Mutating a minibinder against a DUF3601 domain-containing protein

The target is a DUF3601 domain-containing protein from Bacteroidota.

Target sequence: MVSVETCNGHLSDLRQGDRIKVIRGFKDFDGDEIKPDTVWTFVSYNYFPYDDGYTFTFDEGVIRLAGIDERNVLVLENAPQYFDLLT

Starting binder sequence: MIVNLKEPARVILKAAKIIVKYFKKNGIDIPFNIEIQKVGDEYDVYIKSDKYEIKIDEKEIENLLEKLKKKGKPIFKRFAKLLLKLLFKLQ

Predicted starting complex, target first:
Amino acid sequence: MVSVETCNGHLSDLRQGDRIKVIRGFKDFDGDEIKPDTVWTFVSYNYFPYDDGYTFTFDEGVIRLAGIDERNVLVLENAPQYFDLLT
Amino acid sequence: MIVNLKEPARVILKAAKIIVKYFKKNGIDIPFNIEIQKVGDEYDVYIKSDKYEIKIDEKEIENLLEKLKKKGKPIFKRFAKLLLKLLFKLQ
């Protein structure tokens, strides 16, 4: 079955001004709860290679997902299951 | 289209992982991150730390991509040395 992409497969594919809606909640690397129905506007991301980690910056806040964290990897590798792209 | 400007960014992130591996192997502890901002068909790539921010020219990204694909580890050592010079120059 061909999966349907709603966030272009990975958050690093977002463009400044893209709006996302969280469709499945998760806890980010800093322990912040990212709740379903959150709608944020993307700005940029930073990559920290020491922990294979991303900080995705939105106008409304940040989401940290680190590649060394098993639960974060699920979100990173399965972005269409956690986010819809609203634009 | 969604994928048409992603390759250089992904290569830069892969290069950053290689550089950190080199830094760890040589006892170099200079933390940095890569900021990517994509606006339309263009993107800005920055190497950042606590005290400095260096924008990477788009042509340099493309040139680095070609060298990494063709030459492997020797180009990585040259790139790591260049990056180290840039990081120290801004100190």

All structures and outcomes here are computed rather than measured, so real binding may differ.

Q: What does I34G, in the binder's first strand, do?

A: It is predicted to impair binding severely. I34 forms a backbone hydrogen bond with target Y47, whereas the mutant cannot be placed reliably on the target. Glycine has the same backbone groups, so the likely cause is added flexibility or lost side-chain support for the strand. The starting design remains the parent sequence.

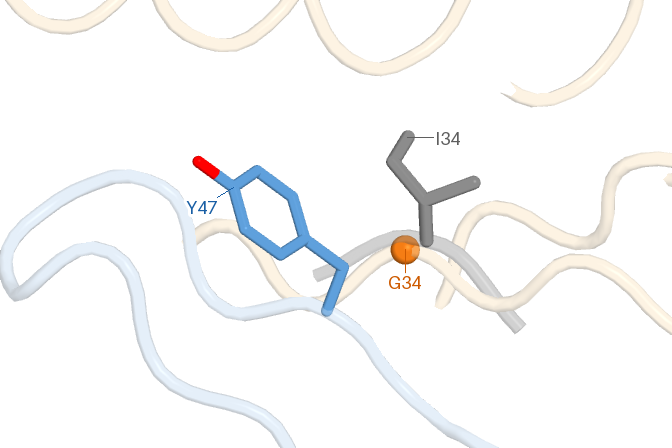
I34G overlaid on the parent pose near target Y47, with the old side chain gray, the new one orange and target residues blue. Only one of the repeated predictions is pictured each time, with dashes for its possible hydrogen bonds; a bond that most other predictions lack is treated as absent in the text.

Q: How does F32Y, in the loop before that strand, fare?

A: It ranks far worse and is dropped. F32 rests against target P49 and Y50, but with tyrosine no dependable complex emerges. The added hydroxyl may be hard to accommodate in a snug, nonpolar spot.

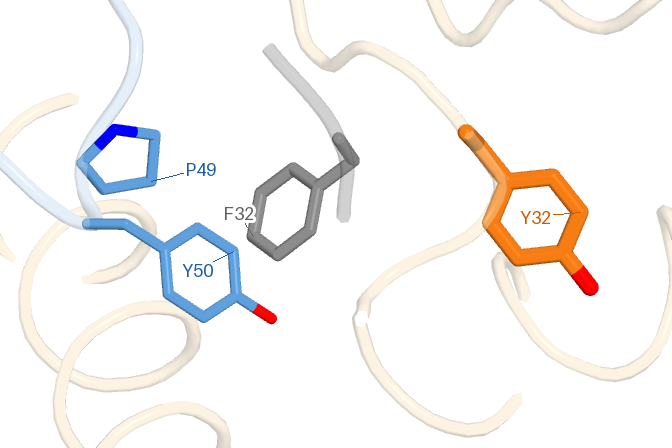
F32Y overlaid on the parent pose beside target P49 and Y50.

Q: What about V20I, in the binder's first helix?

A: The predicted effect is strongly negative, so valine stays. V20 also lies against target P49 and Y50, and the mutant's position on the target is uncertain. Isoleucine is only one carbon larger, which suggests there is little spare room.

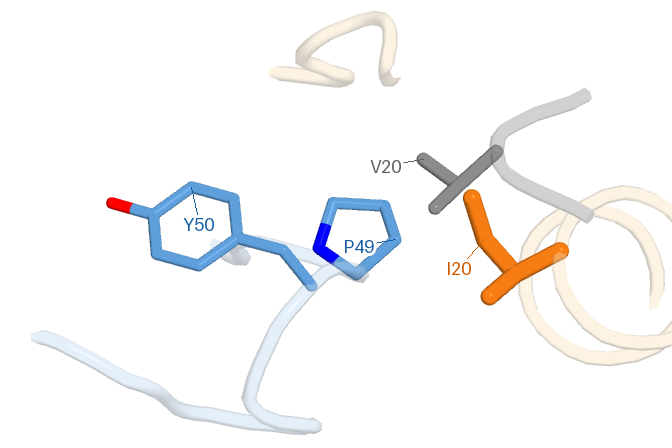
V20I with target P49 and Y50.

Q: What happens with K6R, in the binder's N-terminal loop?

A: The ranking is essentially unchanged, and the parent sequence stands. Neither lysine nor arginine makes lasting contact with the target, and the swap preserves the positive charge.

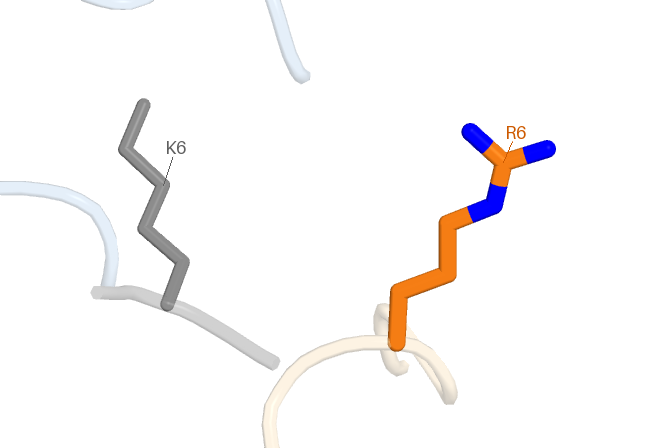
K6R with the old binder overlaid on the new pose and no target residue near enough to draw.

Q: What is the effect of F23Q, in the first helix?

A: Predicted binding stays about the same, and the mutation is not kept. F23 only grazes target Y50, while glutamine hydrogen-bonds to it. That bond may gain little over the ones both groups could make with water.

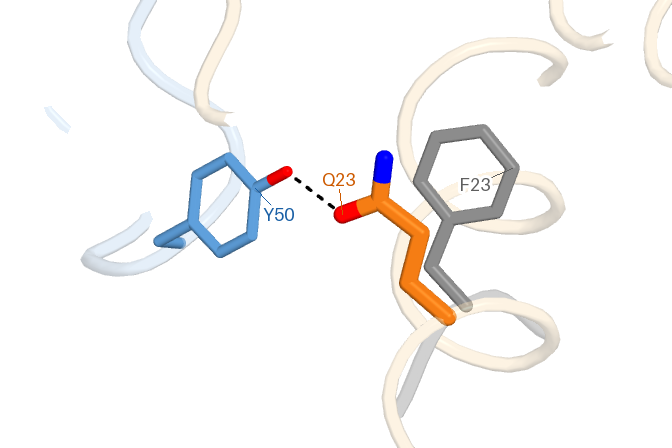
F23Q with target Y50.

Q: How does L13P+A16L+E35L, spanning the first helix and strand, fare?

A: It is predicted to destabilize the complex greatly and is discarded. In the parent sequence, L13 leans on target Y47, A16 meets target P49, and E35 skims target S44, Y45 and N46. The mutant has no convincing placement. Proline may break the helix and leucine may crowd alanine's small space, but no single mutation can be blamed.

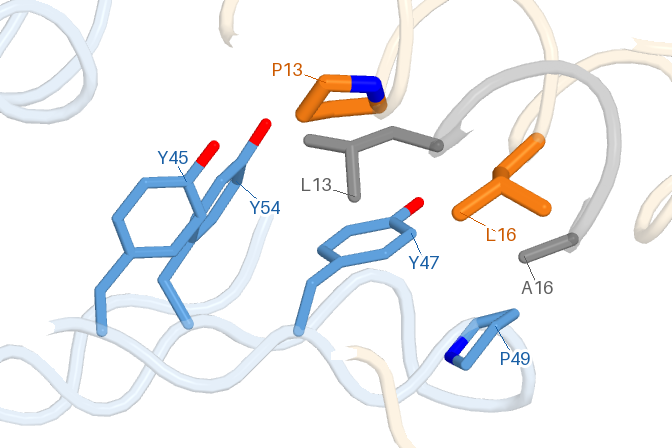
L13P and A16L with target Y45, Y47, P49 and Y54.

Q: What does P31F, in the loop between that helix and strand, do?

A: It ranks far worse, so proline stays. P31 only brushes target Y50, yet the mutant yields no trustworthy bound structure. So faint a contact does not explain the result; proline's rigid ring may instead be shaping the loop.

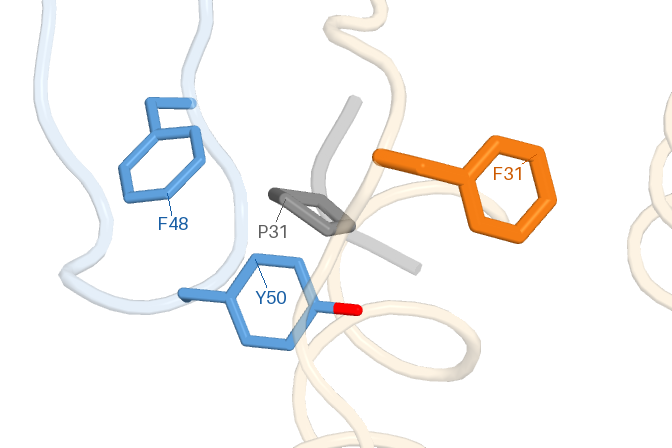
P31F overlaid on the parent pose near target F48 and Y50.

Q: What about K48Y, in the binder's second strand?

A: It is predicted to diminish binding and is set aside. K48 lightly touches target N46, while tyrosine finds no stable partner. Binder N33 also loses its hydrogen bond to target N46, and binder V39 its contact with target Q16, so the ring may disturb the first strand.

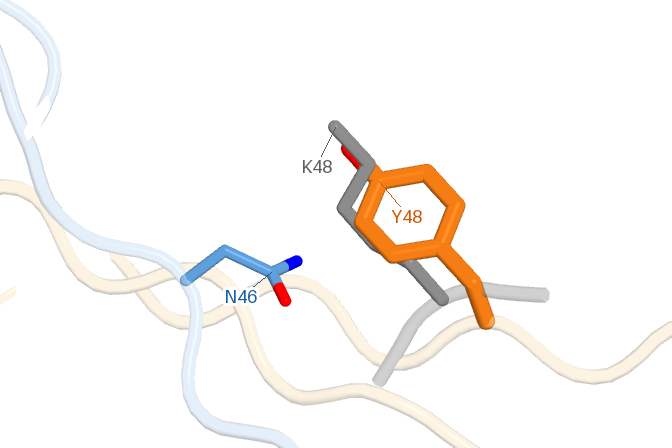
K48Y with target N46.

Q: What happens with D29Y, in the loop after the first helix?

A: It is predicted to boost binding greatly, and this mutant becomes the parent sequence. D29 has no persistent target contact, whereas Y29 settles against target Y50. Binder E35 also gains a hydrogen bond to target S44. An aromatic ring probably covers the target's tyrosine better than a small, charged aspartate can.

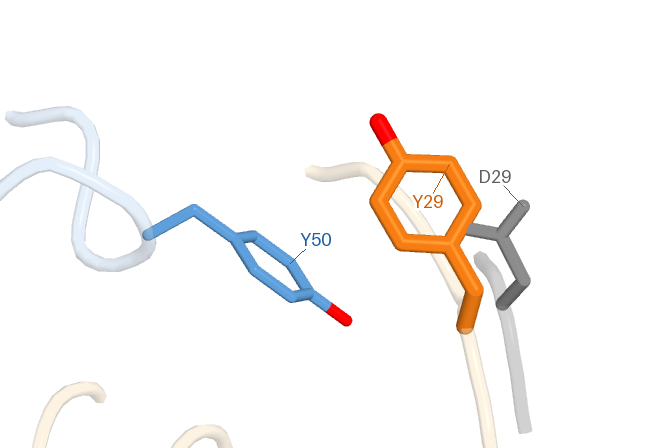
D29Y with target Y50.

Q: What is the effect of K6R+I19L+V39E, in the N-terminal loop, first helix and first strand?

A: The predicted effect is negative, and none is kept. Binder positions 6 and 19 make no sustained contact before or after. V39 sits against target Q16, which glutamate scarcely reaches. Binder E35 loses its hydrogen bond to target S44 and its packing against target N46, which binder N33 now contacts. V39E is a plausible cause, though it is not tested alone.

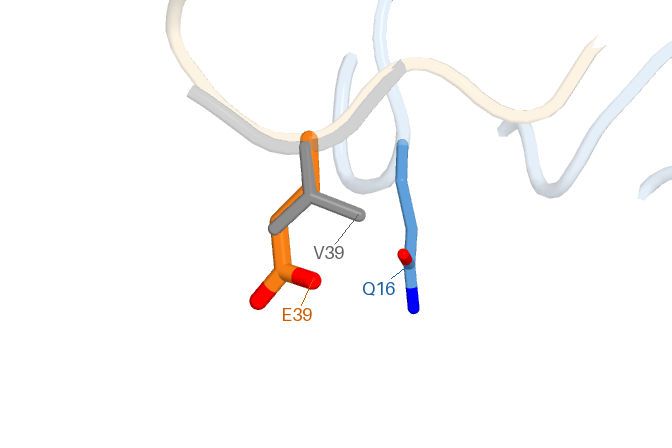
V39E with target Q16.

Q: How does I30V+Q37Y+K38V, in the first strand and the loop before it, fare?

A: It ranks far worse, leaving the parent sequence in place. V30 preserves the backbone hydrogen bond to target Y50, and Y37 lies against target V43 and S44, where Q37 only grazes the serine. V38 retains contact with target R15 and the backbone bond with target Q16, but lacks lysine's hydrogen bond to the target S12 backbone. Packing against target N46 again passes from binder E35 to N33. The lost lysine bond may matter, although these mutations cannot be separated.

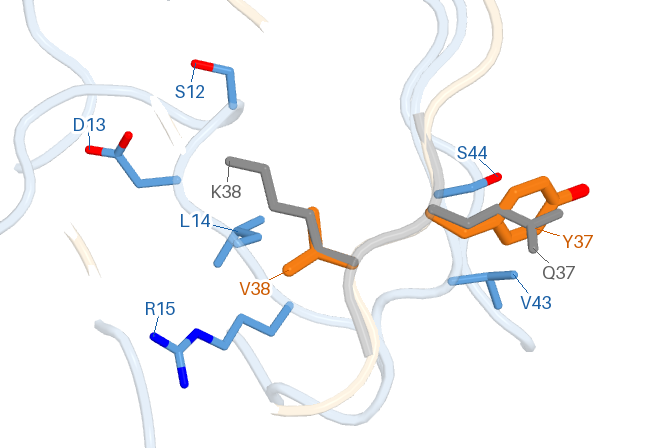
K38V and Q37Y with target S12, D13, L14, R15, V43 and S44.

Q: What does V20L+Y29S+K38P, across the first helix, loop and strand, do?

A: It is predicted to impair binding severely and is dropped. V20 contacts target P49 and Y50, Y29 contacts target Y50, and K38 engages target S12, R15 and Q16. The mutant has no reliable docked position. Each change could contribute: leucine is bulkier, serine lacks the ring, and proline has no backbone NH for strand pairing.

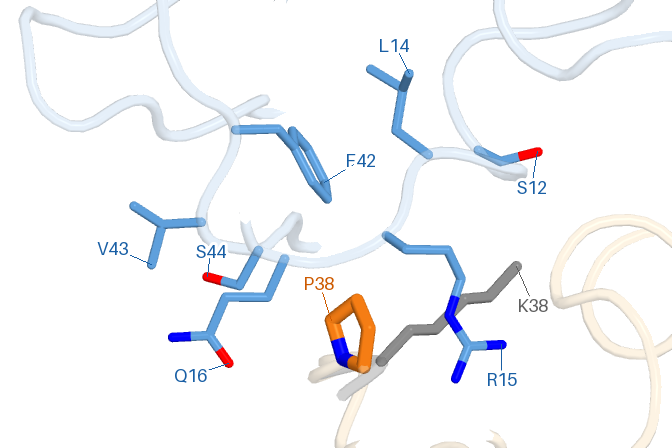
K38P with nearby target residues, including S12, R15 and Q16.

Q: What about L5E+K6R+R10Y, in the N-terminal loop and first helix?

A: It is predicted to improve binding, and all three join D29Y in the parent sequence. R10's salt bridge with target D13 disappears, and none of the new side chains holds a target contact. Instead, binder I2 gains a backbone hydrogen bond to target Y54 and nestles against target L76. The benefit may come from repositioning the N-terminus, though which mutation is responsible is unknown.

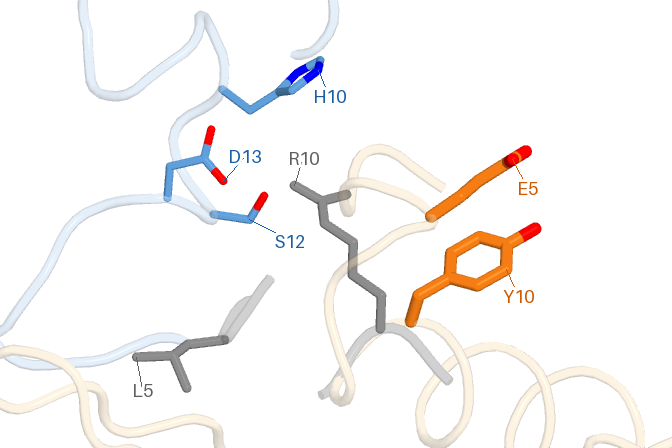
R10Y and L5E with target H10, S12 and D13.

Q: What happens with F32V, in the loop before the first strand?

A: The predicted effect is strongly negative, so phenylalanine stays. F32 presses against target P49, while the valine mutant cannot be positioned with confidence. Valine may leave a cavity. Together with F32Y, this suggests a need for both phenylalanine's size and its nonpolar character.

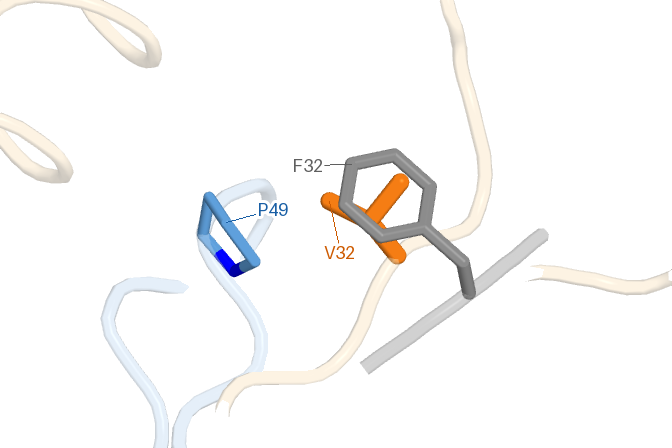
F32V with target P49.

Q: What is the effect of L13F, in the first helix?

A: It is predicted to stabilize the complex and enters the parent sequence. Leucine contacts target Y47, while phenylalanine reaches target Y45 as well. Binder K17 gains packing against target Y47, although binder K24 loses a hydrogen bond to the target Y50 backbone. The broader ring appears to suit this aromatic surface.

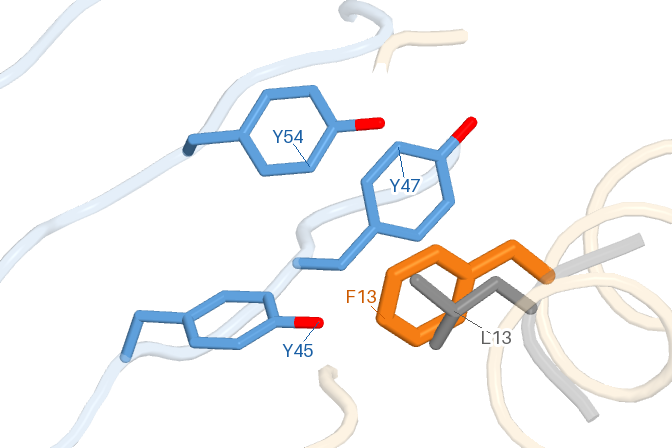
L13F with target Y45, Y47 and Y54.

Q: How does K38Y, in the first strand, fare?

A: It ranks far worse, so lysine stays. Tyrosine keeps contact with target R15 and adds target Y45, but loses the hydrogen bonds to the backbones of target S12 and Q16. Binder V39 and G40 also lose their hold on target Q16 and R15, respectively. New backbone hydrogen bonds from binder M1 and I2 to target D52 and H10 do not compensate, nor does a salt bridge from binder E7 to target R15. Lysine seems to anchor this end of the strand.

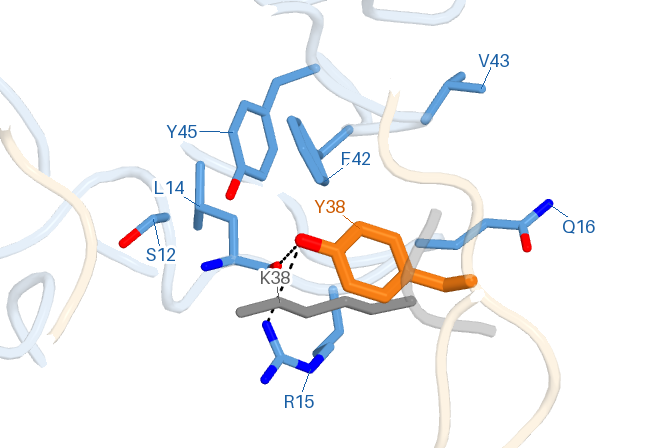
K38Y with nearby target residues, including S12, R15, Q16 and Y45.

Q: Which design ranks best overall?

A: The one carrying L5E+K6R+R10Y+L13F+D29Y. It ranks far better than the start, and its interface is predicted with confidence.

Final binder sequence: MIVNEREPAYVIFKAAKIIVKYFKKNGIYIPFNIEIQKVGDEYDVYIKSDKYEIKIDEKEIENLLEKLKKKGKPIFKRFAKLLLKLLFKLQ

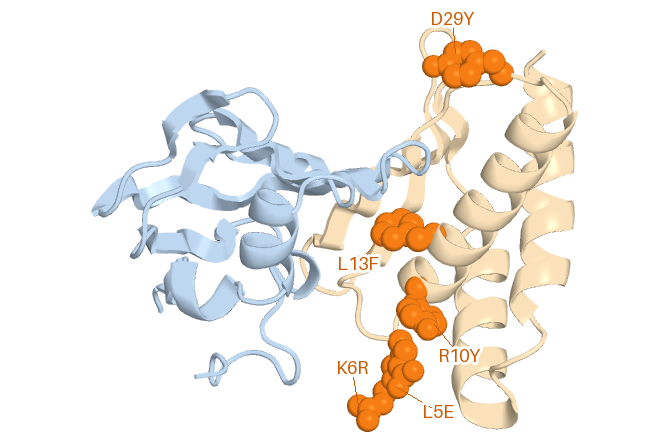
The final complex, with the target pale blue, the binder pale orange and side chains that differ from the start as orange spheres.

Q: What does this target want from a binder?

A: The predictions favor a strand that pairs with the target backbone, through binder I34 and I36 opposite target Y47 and Y45. Binder E35 hydrogen-bonds to target S44, and K38, V39 and G40 secure the strand's end at target S12, R15 and Q16. Long, flexible lysine is favored at binder position 38, where every mutant replacing it ranks far worse.

They also favor aromatic side chains against the target's tyrosines: binder F13 on target Y45 and Y47, and binder Y29 on target Y50. Around target P49, a close nonpolar fit from binder A16, V20 and F32 appears important. At the N-terminus, hydrophobic binder I2 lies among target H10, S12, Y54, F56 and L76, while the salt bridge to target D13 seems dispensable.

The predictions argue against glycine in the pairing strand, a larger side chain at binder position 20, tyrosine at binder position 48, and replacing binder P31 or F32. Proline in the contacting helix or strand also looks risky, though it appears only alongside other mutations.